# Design review: a minibinder against ribosomal protein bS6

The starting design was a helical minibinder of 87 residues, modelled against the small ribosomal subunit protein bS6 from an unclassified Actinomycetota bacterium.

Target sequence: MNKYELMLMLHPETAEERQAEIQARLRSTIEDGKGTIIGLDDWGRRKLAYEIKGQTDGLYSVHTFSAGPETLAEVERQLGITDEVMRFMTTRPPVRSPKPE

Starting design: SSEEEERRRRSYAAARRLVELAASGRASEEEVRRAVREALELQDPATIGPQIVLEKAISLRMKRVVFEELRKRGYSPDLEQLFAMLQ

Modelled complex:
């Protein structure tokens, strides 16, 4: 299990109900893979430096969770086929070597 | 106004050029830093930062170079949070 941070950019006109549906699916995928939701930081609507998919704004959030690599791959697959997702980026904090006992 | 439209076009062009340079794999750190400074003549750091984070073609090393320049010119809580994602 690794800790991940996922920055998610949604289409600016995504309805709140649809945002919740996307978040619920993300949670379900992570928990089904025995991962854990650690946090959500909602940054709201922000301007883009240049347009993406015809939009100059996006809805930004940062999702922190733990998951195995197969679960992360499934999360990224689902986001990649979700129409409202304009972009996403997953980062991984440095992994520390376990101390021997 | 047409002045506002032209500024918007220049701002988008400067941001796209920065992304292309940072993603090229051939630019030096100093060239990328210069491109950030040029982009900041027309764009807020808070507008550039999220764009850079989300560009998959930019290596983590180059994202950090961009963010170091952004912090010098427009420090904000949003940039600090974004920079933490790159640590």
């Amino acid at each position: 299990m690794n800790k991940y941070e996922l920055m998610l950019m949604l289409h600016p006109e995504t309805a709140e109900e649809r945002q919740a549906e996307i978040q619920a699916r993300l949670r379900s995928t992570i928990e089904d893979g025995k991962g854990t939701i650690i946090g959500l930081d909602d940054w709201g609507r922000r301007k883009l430096a240049y347009e993406i998919k015809g939009q100059t704004d996006g809805l930004y959030s940062v999702h922190t969770f733990s998951a195995g690599p197969e679960t992360l791959a499934e999360v990224e697959r689902q986001l990649g086929i979700t129409d409202e997702v304009m972009r996403f980026m997953t980062t991984r904090p440095p992994v520390r070597s376990p101390k021997p006992e | 106004s047409s002045e506002e439209e032209e500024r918007r076009r220049r701002s988008y062009a400067a941001a796209r050029r920065l992304v292309e340079l940072a993603a090229s794999g051939r630019a030096s750190e100093e060239e990328v830093r210069r491109a950030v400074r040029e982009a900041l003549e027309l764009q807020d750091p808070a507008t550039i930062g999220p764009q850079i984070v989300l560009e998959k073609a930019i290596s983590l090393r180059m994202k950090r170079v961009v963010f170091e320049e952004l912090r010098k010119r427009g420090y904000s809580p949003d940039l600090e949070q974004l920079f933490a994602m790159l640590q």

The structures and binding effects described here may be plausible, but all were computed and none was measured.

The binder lay across the target's strands and an adjoining loop. Y12, A15, R16 and V19, on its first helix, gathered around target loop residues A49 and Y50. Binder Q43 and Q51 hydrogen-bonded to that loop's backbone, and T47 rested on target L48 and A49.

Along the binder's third helix, P50, V53 and L54 covered a patch that included target M7, M9 and Y60, while the following residue, E55, formed a salt bridge with target R87. The fifth helix set Q81, L82 and M85 against the strand surface around target M7, W43 and V62, and its D78 paired with target R46.

Each variant carried one substitution in the binder and was compared with the current lead, the best design up to that point.

## L to F at position 82

With L to F at position 82, predicted affinity increased greatly. Both side chains reached from the fifth helix to target M7 and W43, so the gain probably came from a closer fit, as a broad aromatic ring can cover more of a methionine and a tryptophan than leucine can. Elsewhere, binder Y12 picked up target E51, and binder Q51 picked up target L48 and I52, although binder D78 stopped packing against target R46. This variant became the current lead.

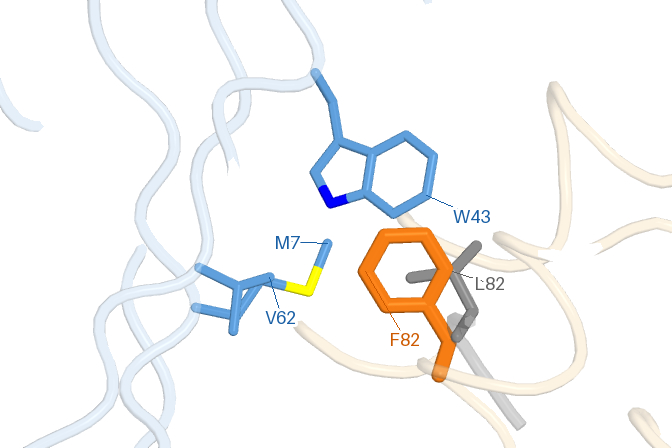
L to F at binder position 82, with the old side chain in gray, the new one in orange and target M7, W43 and V62 in blue. The close-ups each come from a single predicted structure, whose polar contacts are dashed; the text follows the consensus of the predictions, so the two can differ.

## Q to E at position 43

The variant with Q to E at position 43 was much less likely to bind, by the model. Q43, in a binder loop, had touched target A49 and hydrogen-bonded to its backbone. Glutamate has nearly the same shape, but it carries a negative charge and lacks the amide that lets glutamine donate a hydrogen bond. That may have been the cause, though the variant could not be placed reliably on the target. The lead kept Q43.

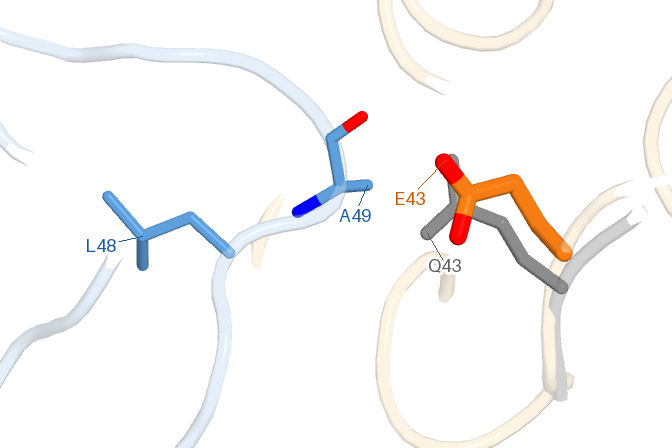
Q to E at position 43 near target L48 and A49, with the variant laid onto the earlier design's pose.

## Q to R at position 51

Q to R at position 51 was predicted to be severely damaging. From the third helix, Q51 had nestled against target L48, A49, Y50 and I52, hydrogen-bonding to the backbone of A49 and Y50. The arginine variant gave no dependable complex. A longer, charged side chain probably could not meet those backbone groups within the same space, and the substitution was dropped.

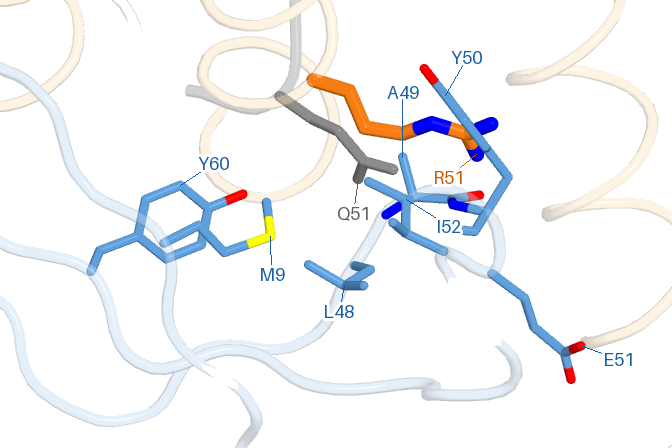
Q to R at position 51, overlaid on the earlier pose, among target M9, the stretch from L48 to I52, and Y60.

## V to R at position 19

Predicted affinity fell steeply with V to R at position 19. The valine, on the first helix, had offered a compact nonpolar surface to target Y50. Arginine can stack on a tyrosine, but its length and charge may have been hard to accommodate here. The model settled on no convincing arrangement that could confirm this, and V19 stayed.

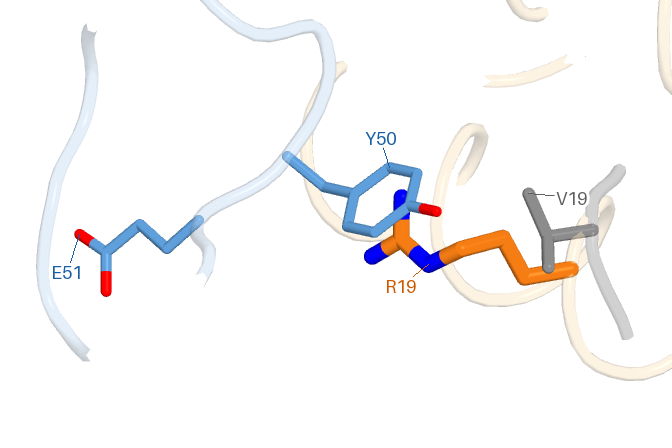
V to R at position 19 beside target Y50 and E51, superimposed on the earlier pose.

## L to Y at position 54

L to Y at position 54 gave a variant that was far inferior by the score. In the current lead, this third-helix leucine sat among target M7, M9, Y60, R87, F88 and M89. With tyrosine, the binder's placement became uncertain. A site so closely surrounded plausibly had too little room for a rigid aromatic ring, and the lead was unchanged.

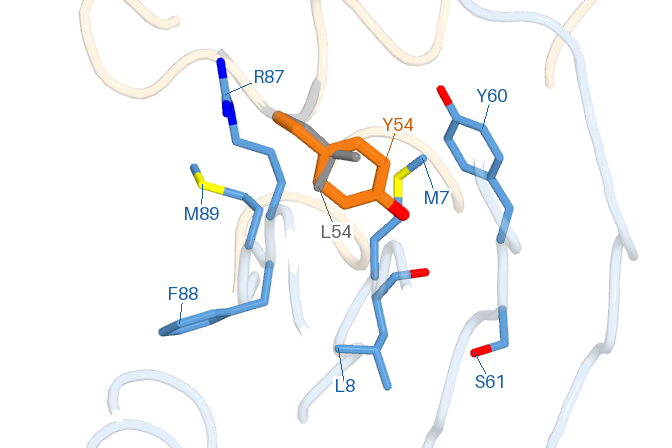
L to Y at position 54, laid onto the earlier pose, with target M7, L8, Y60, S61, R87, F88 and M89.

## Q to R at position 81

Q to R at position 81 was predicted to be advantageous. The glutamine, on the fifth helix, had lain against target W43 and hydrogen-bonded to it. Arginine gave up that bond but still packed on the ring, and it formed salt bridges with target E5 and D41. Its long chain apparently suited a site where an aromatic surface led toward acidic residues. R81 was carried forward alongside F82.

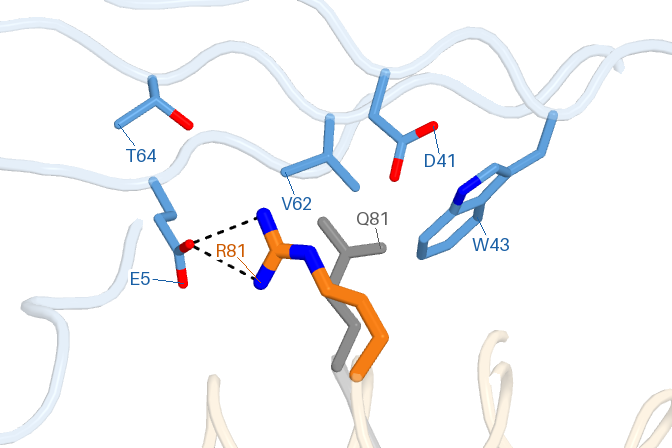
Q to R at position 81, with target E5, D41, W43, V62 and T64.

## P to L at position 50

By the model, P to L at position 50 made binding far less likely. In this lead the proline, on the third helix, touched target M7 and Y60, and leucine reached the same partners. The losses appeared nearby, where binder Q51 left target I52 and binder L54 left target M9 and F88. The larger side chain may have nudged the helix out of its seat. Proline was retained.

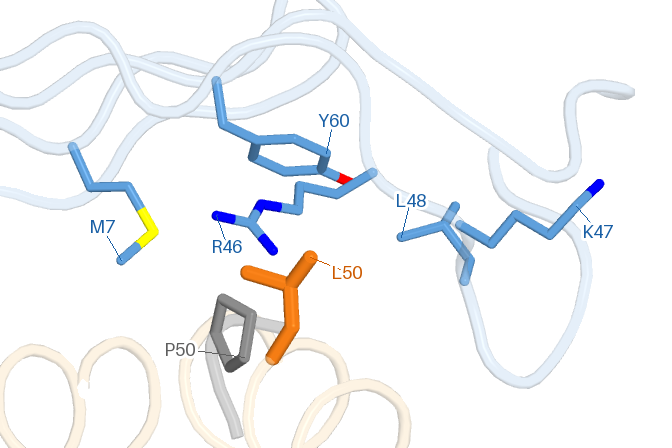
P to L at position 50, with target M7, R46, K47, L48 and Y60.

## Q to E at position 43, with R81 present

Tried on the lead that now included R81, Q to E at position 43 caused a large decrease in predicted affinity. This time the complex could be inspected: glutamate only grazed target A49, and the backbone hydrogen bond was gone. Binder A15 gained a contact with target Y50, while binder K56 lost its contact with target M89. The result supported the inference that the neutral amide helped hold the target loop, and Q43 remained.

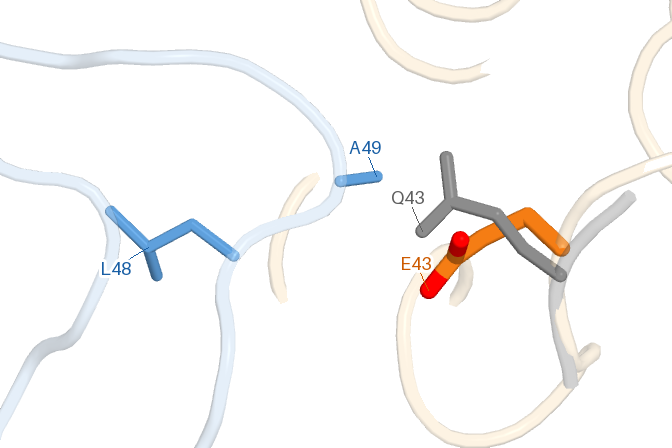
Q to E at position 43, beside target L48 and A49.

## Y to S at position 75

The variant carrying Y to S at position 75 was superior by the score. This position lay in a binder loop, and neither residue made a lasting contact with the target, so the contacts did not explain the gain. A small polar residue may have suited the loop leading into the fifth helix, but that was conjecture. S75 joined F82 and R81 in the current lead.

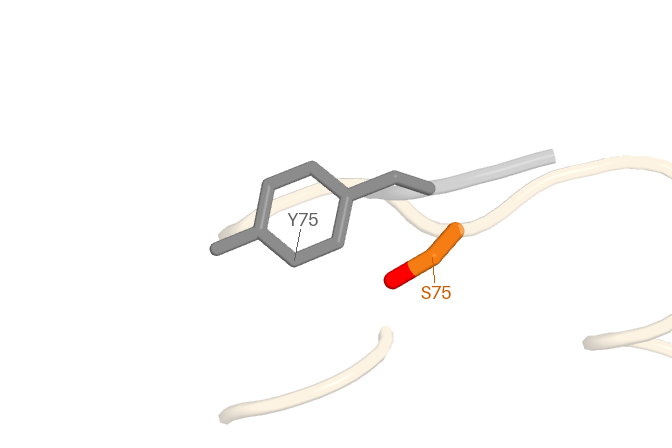
Y to S at position 75, with no target residue close enough to be drawn.

## P to L at position 50, with S75 present

On the updated lead, P to L at position 50 was predicted to be highly damaging. Here proline touched only target Y60, whereas leucine also reached target M7 and R46, and binder T47 gained target K47. However, binder Q51 lost target I52, binder L54 lost target M89, and binder E55 lost a hydrogen bond to target Y50. The added contacts seemed to come at the expense of the neighbouring ones, and the variant was set aside.

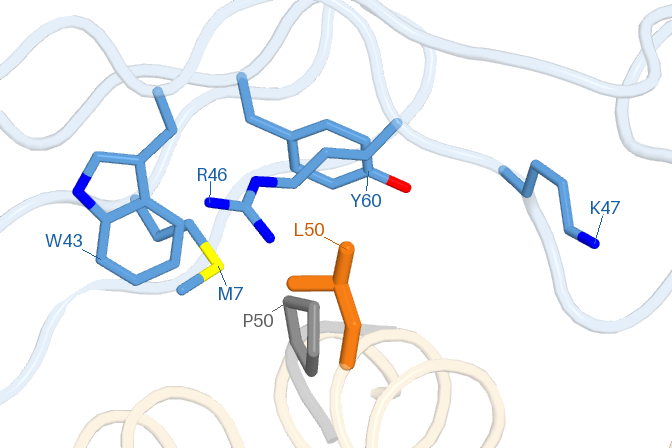
P to L at position 50, with target M7, W43, R46, K47 and Y60.

## F to L at position 82

Reverting F to L at position 82 sharply decreased predicted affinity. Leucine still met target M7 and W43, but binder L54 no longer touched target M89. The preference for phenylalanine thus held with R81 and S75 in place, which again suggested that how fully this patch was covered mattered. The lead kept F82.

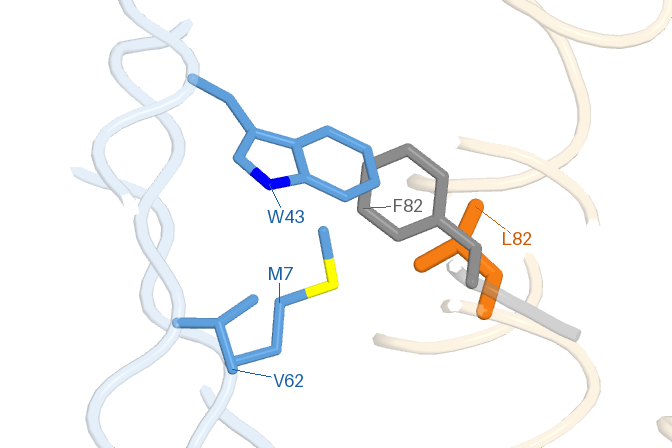
F to L at position 82, with target M7, W43 and V62.

## F to W at position 83

F to W at position 83 proved markedly inferior by the score. Although it followed F82 on the fifth helix, neither ring at this position engaged the target consistently. The interface offered no explanation, though the bulkier tryptophan might have disturbed the binder's own packing. It was not adopted.

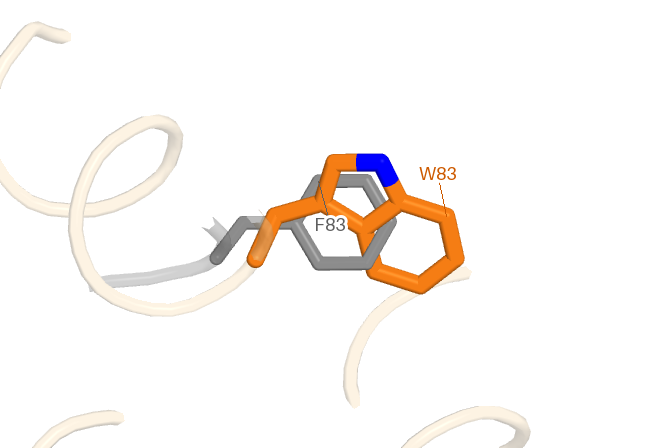
F to W at position 83, where no target residue lies near enough to be drawn.

## A to D at position 15

With A to D at position 15, the model found binding much less likely. The alanine's methyl group had fitted against target A49 from the first helix, whereas aspartate merely brushed target A49 and Y50. The binder shifted, its Y12 losing target T56 and its Q43 losing the hydrogen bond to the backbone of target A49. A charged group was probably a poor match for this close, nonpolar contact, and A15 stayed.

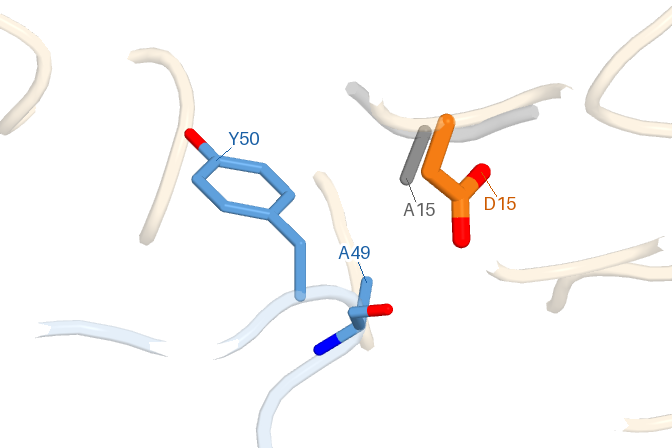
A to D at position 15, next to target A49 and Y50.

## P to I at position 50

Predicted affinity decreased with P to I at position 50, though less steeply than with leucine. Isoleucine kept the contact with target Y60 and added target M7 and W43, while binder T47 gained target K47. Meanwhile, binder Q51, L54 and E55 lost packing against target I52, M89 and Y50, respectively. Both replacements therefore weakened the contacts further along the chain, suggesting that proline's compactness or its backbone constraint helped seat the helix. The lead was unchanged.

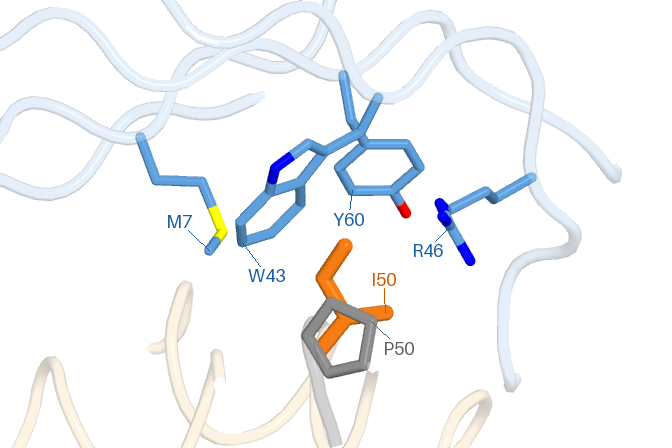
P to I at position 50, with target M7, W43, R46 and Y60.

## K to W at position 56

The model predicted K to W at position 56 to be very damaging. The lysine, in the loop after the third helix, had leaned on target M89. Tryptophan often packs well against methionine, but this variant had no trustworthy bound structure. The flexible lysine may have fitted where a wide, rigid ring could not, and it was kept.

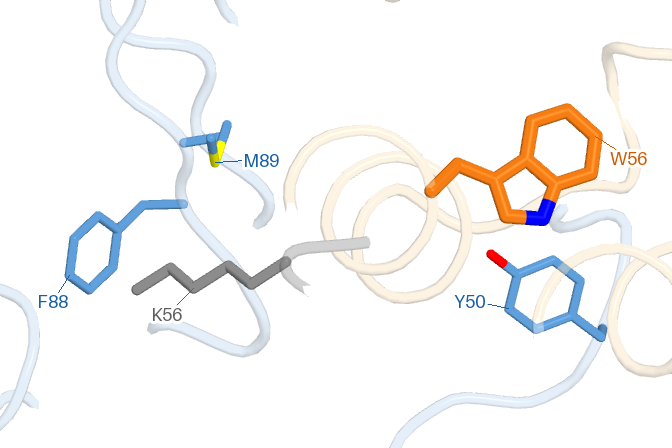
K to W at position 56, overlaid on the earlier pose, near target Y50, F88 and M89.

## E to Y at position 55

E to Y at position 55 left the design far less likely to bind, by the model. In the current lead, this loop glutamate packed against target Y50 and hydrogen-bonded to it, and in the starting design it had paired with target R87. Tyrosine removed the carboxylate and added bulk. Either could have mattered, since the variant's position on the target was unresolved. E55 remained.

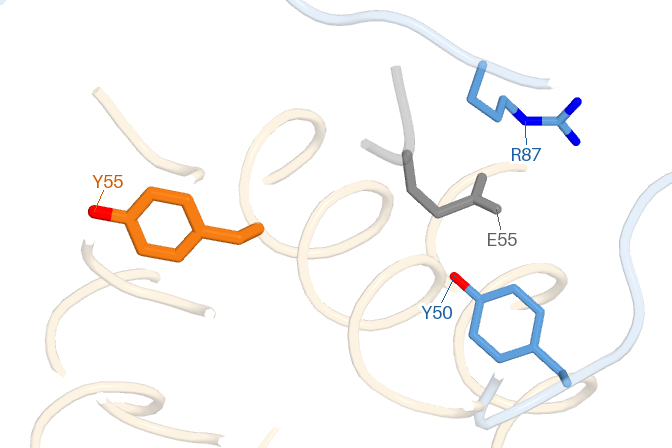
E to Y at position 55, superimposed on the earlier pose, with target Y50 and R87.

## L to F at position 54

A large drop in predicted affinity followed L to F at position 54. Phenylalanine kept target M7, M9, Y60, R87 and F88 as partners but traded M89 for L8, and a backbone hydrogen bond between binder M85 and target T91 disappeared. Because phenylalanine fared badly without tyrosine's hydroxyl, the size or shape of the ring was the likeliest shared problem. Leucine was retained.

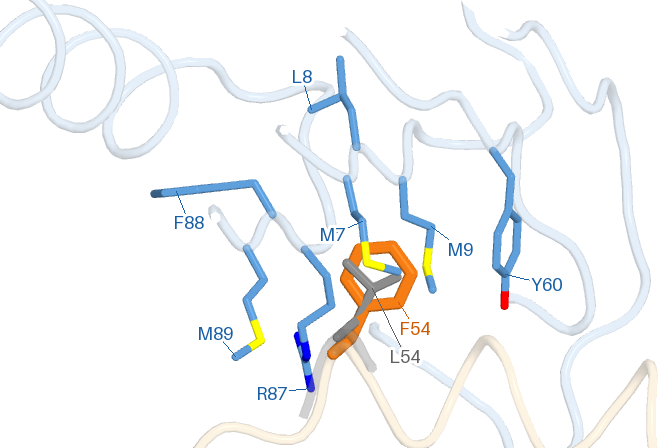
L to F at position 54, among target M7, L8, M9, Y60, R87, F88 and M89.

## The resulting design

The best design overall combined L to F at position 82, Q to R at position 81 and Y to S at position 75. It was far superior to the starting design by the score, and its interface was predicted with confidence.

Final design: SSEEEERRRRSYAAARRLVELAASGRASEEEVRRAVREALELQDPATIGPQIVLEKAISLRMKRVVFEELRKRGSSPDLERFFAMLQ

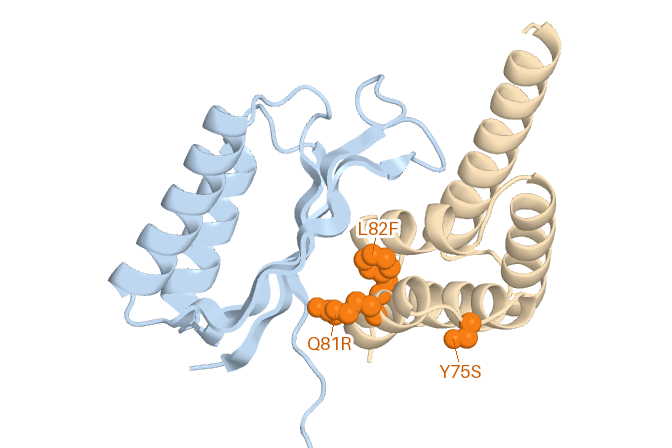
The whole final complex, with the target in pale blue, the binder in pale orange and the side chains that differ from the start as orange spheres.

## What this target wants from a binder

On the target's strands, the predictions favored phenylalanine at binder position 82, covering target M7 and W43, and arginine at position 81, reaching across W43 to target E5 and D41. The neighbouring patch around target M9 and Y60 was best served by proline at binder position 50 and leucine at position 54.

At the target loop around A49 and Y50, the model preferred glutamines at binder positions 43 and 51 for backbone hydrogen bonds, with small nonpolar residues at positions 15 and 19. It also favored keeping binder E55 against target Y50 and binder K56 against target M89. Away from the interface, it preferred serine at position 75 and phenylalanine at position 83, for reasons the contacts did not reveal.

The predictions argued against the charged replacements tried at positions 15, 19, 43 and 51, aromatic rings at positions 54 to 56, and larger aliphatic side chains at position 50. Added bulk or charge was favored only where it appeared to complement the target without unseating the contacts around it.